# Editing a minibinder against an HPr phosphocarrier protein

The target is an HPr family phosphocarrier protein from Oceanobacillus.

Target sequence: MDKIGSYKIKLNDNMHMKEVLKLHQIASNCSSNIYLYREQMIADTKNLPKLLSFFLTTSADQTFSMIIDGENAEKDHKEITSFLERDTINVLYEADYHINEDESIVI

Starting binder sequence: SEEEKFLSYLELFAVLFSGFIKGRVSKEELFDFFNILEEWGDALIEAYEEEDSFLEKFDEHLRNNYSPKEVDEILNAFKEFLEEFFNQ

Backbone model:
Amino acid sequence: MDKIGSYKIKLNDNMHMKEVLKLHQIASNCSSNIYLYREQMIADTKNLPKLLSFFLTTSADQTFSMIIDGENAEKDHKEITSFLERDTINVLYEADYHINEDESIVI
Amino acid sequence: SEEEKFLSYLELFAVLFSGFIKGRVSKEELFDFFNILEEWGDALIEAYEEEDSFLEKFDEHLRNNYSPKEVDEILNAFKEFLEEFFNQ
């Protein structure tokens, strides 16, 4: 059974390079796939060039979605949620979905 | 593959130096990035060692994604950065 989680995020300030690299590290160690989505732009957080491009072109006060496709170990989940608590990030709302093997959803 | 990895290096360099000319990435951040991350530092060394060949391919890549003015600015910033990084 697959899970899809989502967070709607607003940046309080521009993401620094070290913050982007930390997110990339967290995502690379996760079993789930984490995607960032905003108007006409999608970034796979495991792809560093795309992740950098996403944040270097996202201004302060813009909003985007983080989509988490799959299950994570408790440790990895805590790292993701802890990352979202930094001052740069404001989580506006969140949602979770569960998908059976015979079903699919599009977020 | 080696080709996909090389294209990933071109894309990353384009993103970083585009960010640099736009003021979103500082020179200090560029130095830290290439000194801290071994893979990317190695990619920069290879670019410096094969500079003429690399610049030709980088120019071609940039022209697919940026205006001619932006390509010139990115290439000049990259060349200047190579000189500064390897001549310290």
């Amino acid at each position: 059974m697959d899970k899809i989680g989502s967070y709607k995020i607003k940046l309080n300030d521009n993401m620094h390079m070290k913050e982007v690299l930390k997110l990339h590290q967290i995502a690379s160690n996760c079993s789930s796939n984490i995607y960032l989505y905003r108007e006409q732009m999608i970034a796979d957080t495991k792809n560093l060039p795309k992740l950098l491009s996403f944040f270097l072109t996202t201004s302060a006060d813009q909003t985007f979605s983080m989509i988490i496709d799959g299950e994570n170990a408790e440790k990895d989940h805590k790292e993701i949620t802890s990352f979202l608590e930094r001052d740069t990030i404001n989580v506006l709302y969140e949602a979770d979905y569960h998908i059976n093997e015979d079903e699919s959803i599009v977020i | 593959s080696e080709e996909e990895k090389f294209l990933s290096y071109l894309e990353l360099f384009a993103v970083l130096f585009s960010g640099f000319i736009k003021g979103r990435v500082s020179k200090e951040e560029l130095f830290d990035f290439f000194n801290i991350l071994e893979e990317w530092g190695d990619a920069l060394i290879e670019a410096y060692e094969e500079e003429d060949s690399f610049l030709e391919k980088f120019d071609e890549h940039l022209r697919n994604n940026y205006s001619p003015k932006e390509v010139d600015e990115i290439l000049n910033a990259f060349k200047e950065f190579l000189e500064e990084f390897f001549n310290q």

Every structure and every effect on binding described here is computed, and none is measured.

## Trial 1: L12V/E50N

If you try L12V/E50N in the binder, what outcome for binding do you anticipate?

Prediction: A decline. In the starting design, our first parent sequence, Leu12 of helix 1 rests against the target's Leu48, Pro49 and Leu52, while the binder's loop residue Glu50 has no lasting contact. The variant cannot be placed reliably on the target. Valine may be too short for that hydrophobic patch, but the two edits are not tested separately.

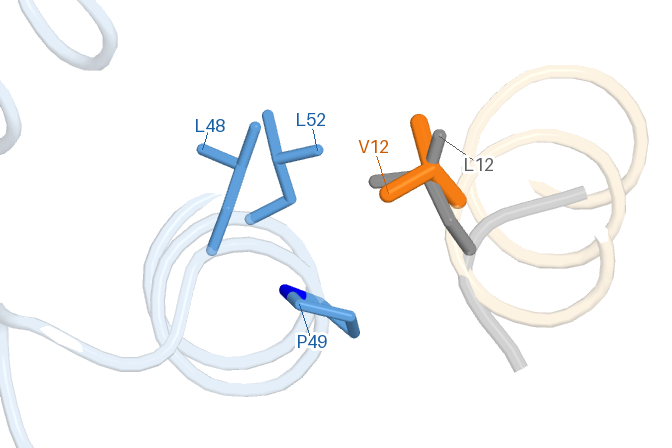
L12V beside target Leu48, Pro49 and Leu52, with the old side chain in gray, the new one in orange and target residues in blue. Here and below, any dashes link polar atoms that lie close in one sampled model; the text follows the consensus of the predictions, so the two can differ.

## Trial 2: H61Y

Where does H61Y belong: predicted stronger binder, weaker binder, or no change?

Prediction: Stronger binder. Position 61 lies in the binder's helix 4, and neither histidine nor tyrosine there keeps in touch with the target, so the contacts do not explain the gain. H61Y joins the parent sequence.

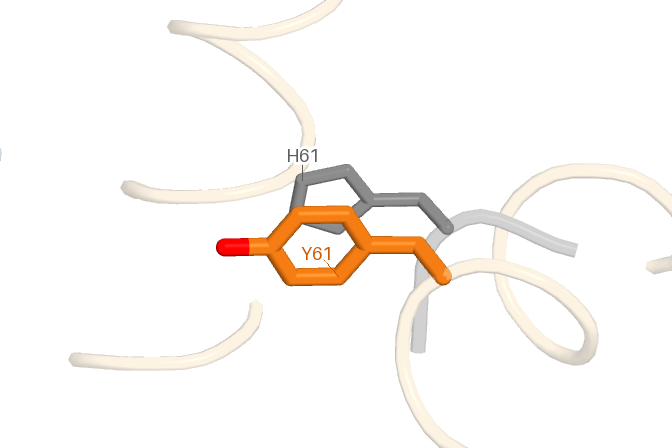
H61Y, with no target residue near enough to draw.

## Trial 3: E29D

Is modelled binding impaired by E29D?

Prediction: Yes, severely. Glu29 in the binder's helix 2 lies against target Met17, and so does the aspartate that replaces it. The charge is the same and the side chain is just one carbon shorter, which suggests that reach or precise geometry matters here. The parent sequence keeps Glu29.

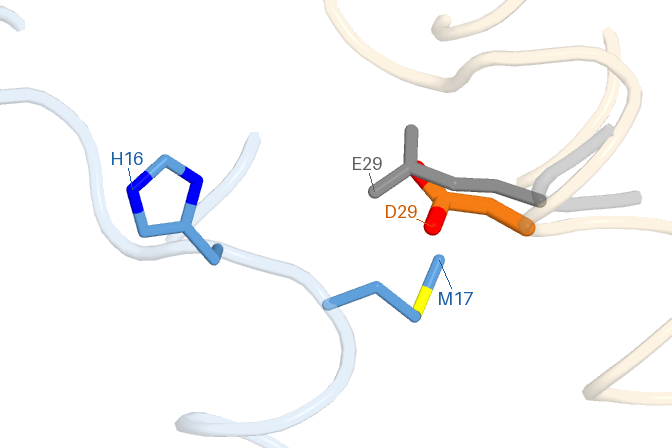
E29D with target His16 and Met17.

## Trial 4: S8Q/E11D

Would you say S8Q/E11D raises predicted binding?

Prediction: It doesn't; it lowers it sharply. In the binder's helix 1, Ser8 only grazes target Pro49, whereas Glu11 lies against Pro49 and Lys50 and forms a salt bridge with the lysine. The variant has no dependable bound structure. A shorter acid may struggle to reach Lys50, though the larger glutamine could also contribute. Neither edit is kept.

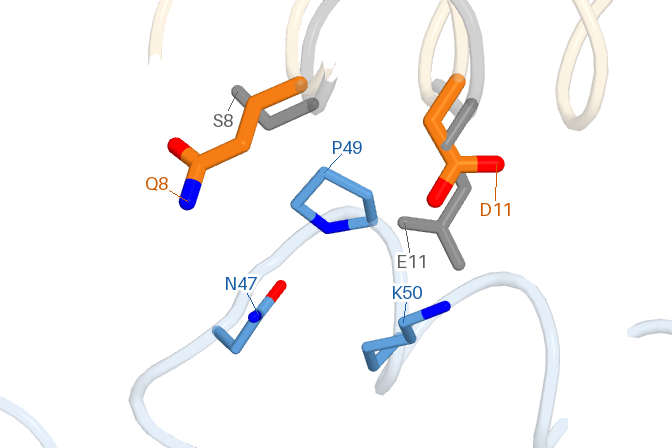
S8Q/E11D with target Asn47, Pro49 and Lys50.

## Trial 5: R24T

What would you expect to happen to binding with R24T?

Prediction: A steep decline. From a binder loop, Arg24 leans on target Asn14 and Leu56 and hydrogen bonds to the backbone of Phe55 and Leu56. With threonine, the binder's placement becomes uncertain. Arginine's long, positive side chain suits the carbonyl oxygens exposed at the end of a helix, and threonine probably cannot stand in for it. Arg24 stays.

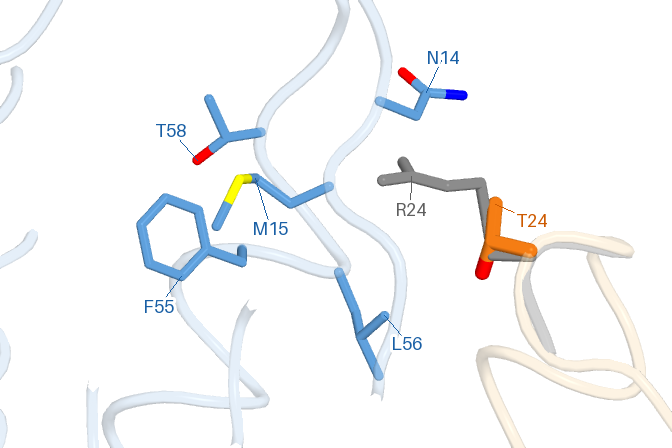
R24T laid onto the parent sequence's pose, with target Asn14, Met15, Phe55, Leu56 and Thr58.

## Trial 6: F33R

Into which bin would you sort F33R: predicted stronger binder, weaker binder, or no change?

Prediction: A much weaker binder. Phe33 in the binder's helix 2 nestles among target Met17, Leu21 and Leu48, and the arginine variant yields no trustworthy complex. The likely cost is trading a nonpolar ring for a charge on a greasy surface that offers it little compensation. The edit is dropped.

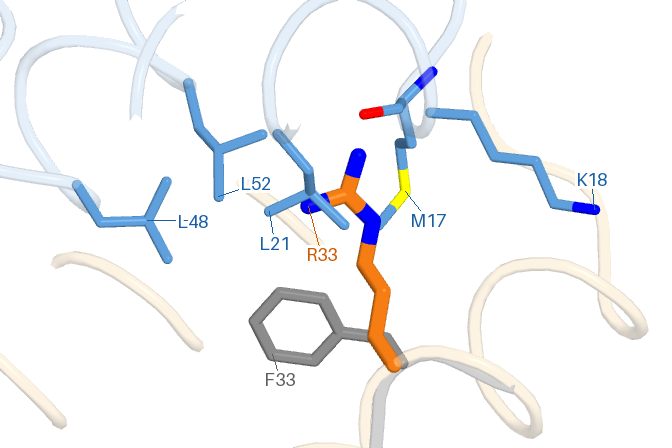
F33R laid onto the parent sequence's pose, with target Met17, Lys18, Leu21, Leu48 and Leu52.

## Trial 7: E11R/R24E

Does computed binding suffer with E11R/R24E?

Prediction: Yes, badly. The swap removes both binder Glu11, which pairs with target Lys50, and binder Arg24, which bonds to the target backbone. No convincing docked arrangement remains. Net charge is unchanged, but arginine would now face a lysine, and glutamate would face carbonyl oxygens to which it cannot donate hydrogen bonds. Either mismatch could be responsible, and the parent sequence stands.

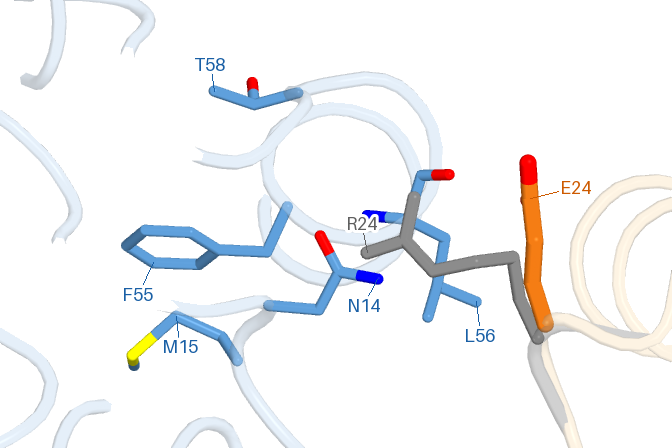
R24E laid onto the parent sequence's pose, with target Asn14, Met15, Phe55, Leu56 and Thr58.

## Trial 8: L12F/V25A

Does L12F/V25A raise the expected affinity?

Prediction: It doesn't; it lowers it greatly. Binder Leu12 covers target Leu48, Pro49 and Leu52, and binder Val25, in a loop, meets target Met17 and Leu56. The variant's position is too uncertain to read new contacts. Phenylalanine may crowd one patch while alanine underfills the other. Together with trial 1, this hints that leucine fits position 12 well, but both trials include a second edit. Leu12 and Val25 remain.

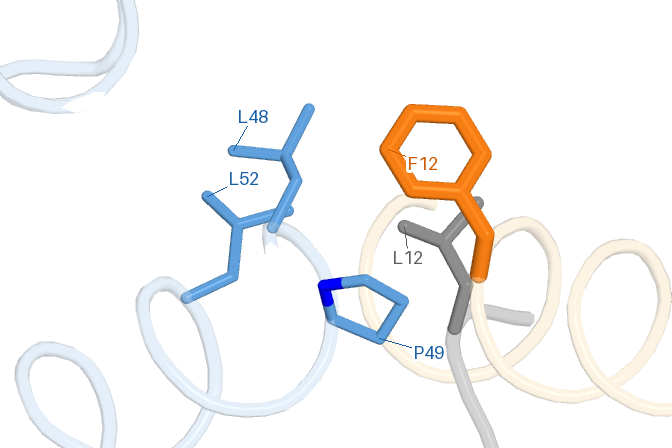
L12F with target Leu48, Pro49 and Leu52.

## Trial 9: E29I

Suppose you make E29I: what do you anticipate for binding?

Prediction: A decline. Isoleucine loses Glu29's contact with target Met17, and the binder shifts. Its Ser8 gains a hydrogen bond to target Asn47, and its Ser8 and Tyr9 settle against Pro49. In exchange, binder Glu11, Leu12 and Val15 lose their packing with target Pro49, Leu48 and Leu52, respectively. Since aspartate also fares poorly, the position seems to need glutamate's length and polar tip together. The edit is set aside.

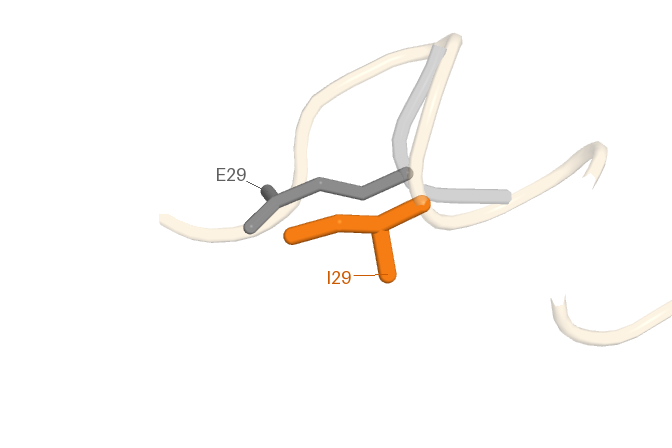
E29I, with the old binder laid onto the new pose and no target residue near enough to draw.

## Trial 10: L37V

How would you classify L37V: predicted stronger binder, weaker binder, or no change?

Prediction: Essentially no change. Leu37, in a binder loop, sits against target Leu21, which the smaller valine only brushes. Binder Leu12 also loses touch with target Leu48. Apparently neither contact is essential, but with nothing gained the parent sequence stays as it is.

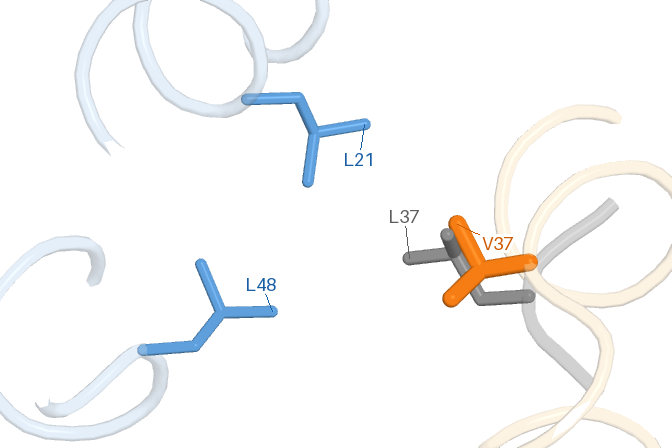
L37V with target Leu21 and Leu48.

## Trial 11: E11D/E29D

Is predicted binding impaired by E11D/E29D?

Prediction: Yes, heavily. Binder Glu11 reaches target Pro49 and Lys50, and binder Glu29 reaches target Met17. With both acids shortened, no reliable binding mode emerges. E29D is already very costly alone, so this trial cannot tell us what E11D adds. Both glutamates are retained.

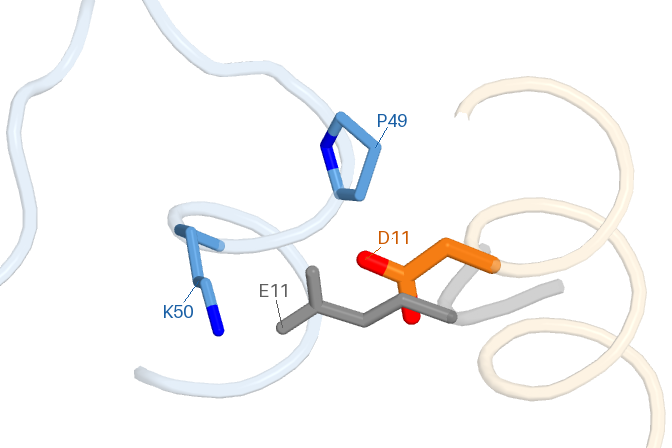
E11D with target Pro49 and Lys50.

## Trial 12: E11V

Can you say whether E11V raises modelled binding?

Prediction: It doesn't; it lowers it substantially. Here binder Glu11 is changed alone, and that is enough to leave the complex poorly defined. Valine might offer a nonpolar surface to target Pro49, but it cannot form a salt bridge with Lys50. A need for both length and negative charge would fit this result and those involving aspartate and arginine. Glu11 stays.

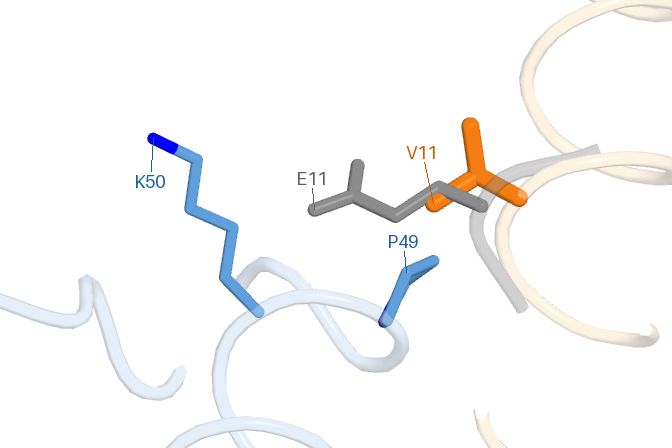
E11V with target Pro49 and Lys50.

## Trial 13: I36E

If you put I36E into the binder, what do you expect of binding?

Prediction: A large improvement. Ile36 in the binder's helix 2 has no persistent contact with the target, while glutamate there just reaches target Lys18. Opposite charges can attract without tight packing, which may explain the gain, although no salt bridge is seen. I36E joins H61Y in the parent sequence.

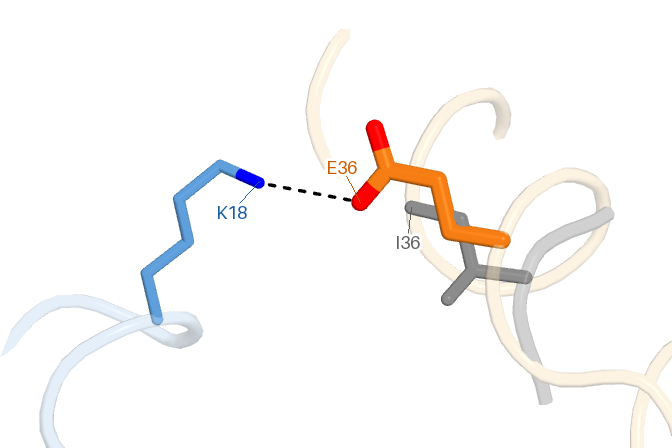
I36E with target Lys18.

## Trial 14: A14G

Which bin takes A14G: predicted stronger binder, weaker binder, or no change?

Prediction: No appreciable change. Position 14 is in the binder's helix 1, but neither alanine nor glycine there engages the target consistently. Glycine generally makes a helix less stable, yet no clear penalty shows here. The edit is not carried forward.

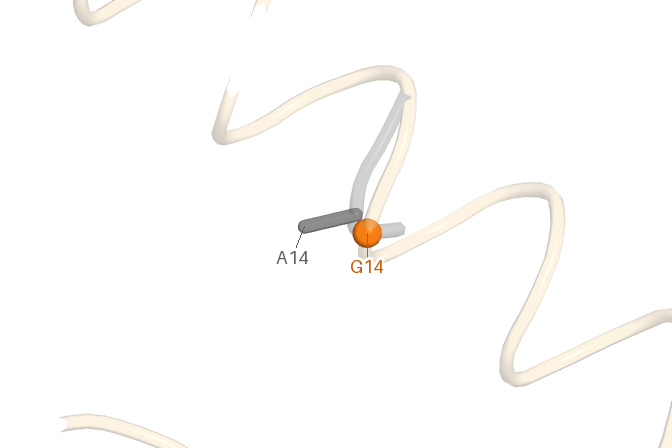
A14G, with no target residue close enough to show.

## Trial 15: L16G

Does L16G impair computed binding?

Prediction: No, it is roughly preserved. Leu16 in the binder's helix 1 presses on target Met17, whereas glycine only skims Met17, Leu52 and Leu56. Elsewhere, binder Leu30 now meets target Met17, and binder Asp32 meets Lys18. The binder's Arg24 gives up backbone hydrogen bonds to target Leu56 and Thr58 and bonds to the Met15 backbone instead. These adjustments may offset the missing side chain. The parent sequence keeps Leu16.

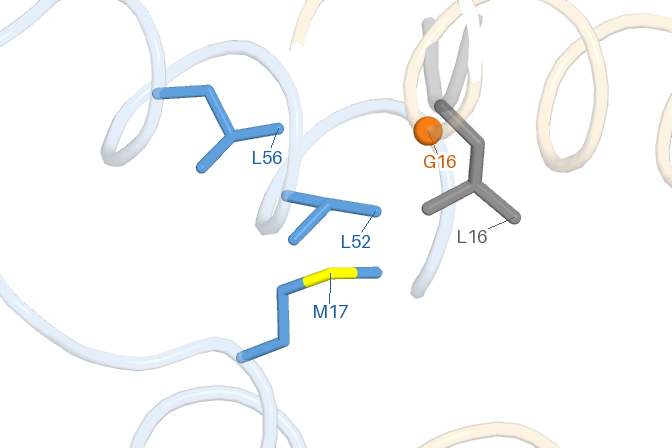
L16G with target Met17, Leu52 and Leu56.

## Trial 16: L37E/G41R

Would you say L37E/G41R raises predicted binding?

Prediction: It does. Glutamate at binder position 37 makes only glancing contact with target Leu21, where leucine was in closer touch. Position 41, in the binder's helix 3, has no sustained target contact as either glycine or arginine. The contacts do not account for the gain, and neither edit can take the credit alone. Both are kept.

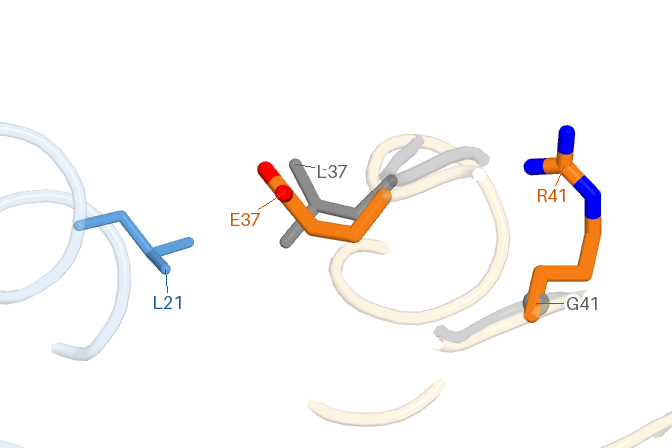
L37E/G41R with target Leu21.

## The design with I36E/L37E/G41R/H61Y

The best design overall carries I36E/L37E/G41R/H61Y and is predicted to be a far better binder than the start.

Final sequence: SEEEKFLSYLELFAVLFSGFIKGRVSKEELFDFFNEEEEWRDALIEAYEEEDSFLEKFDEYLRNNYSPKEVDEILNAFKEFLEEFFNQ

Its interface is modelled with confidence and includes a hydrogen bond from binder Glu29 to the backbone of target Met17, a possible clue to why glutamate suits that position.

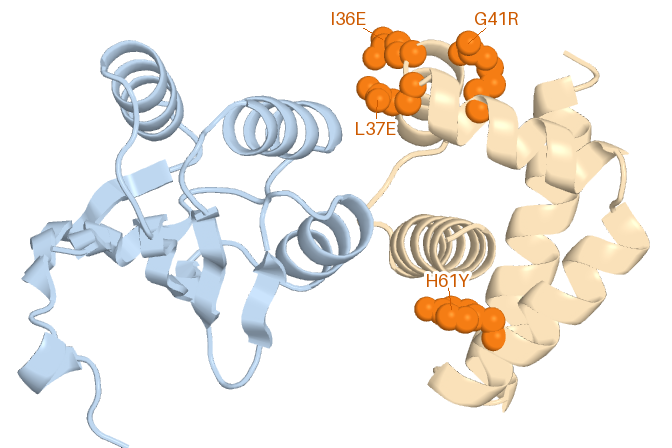
The whole final complex, with the target in pale blue, the binder in pale orange and side chains that differ from the start as orange spheres.

## What does this target want from a binder?

The predictions favor a hydrophobic face supported by long polar side chains. Binder Phe33 covers target Met17, Leu21 and Leu48, and binder Leu12 and Val25 meet target Leu48/Pro49 and Met17/Leu56, respectively, though these last two are only edited alongside other positions. Binder Val15 and Trp40 add contacts but are untested.

The favored polar residues are glutamate at binder position 11 for target Lys50, arginine at 24 for the target backbone around Phe55, Leu56 and Thr58, and glutamate at 29 for target Met17. Glutamate at 36, near target Lys18, is strongly preferred over isoleucine. H61Y and the L37E/G41R pair also help, for reasons that remain unclear, while binder positions 14, 16 and 37 tolerate smaller side chains.

The predictions argue against putting a charge such as arginine at position 33, replacing Arg24, or exchanging Glu11 or Glu29 for a branched hydrophobic residue. Even aspartate, with the same charge, is predicted to be a poor substitute for Glu29.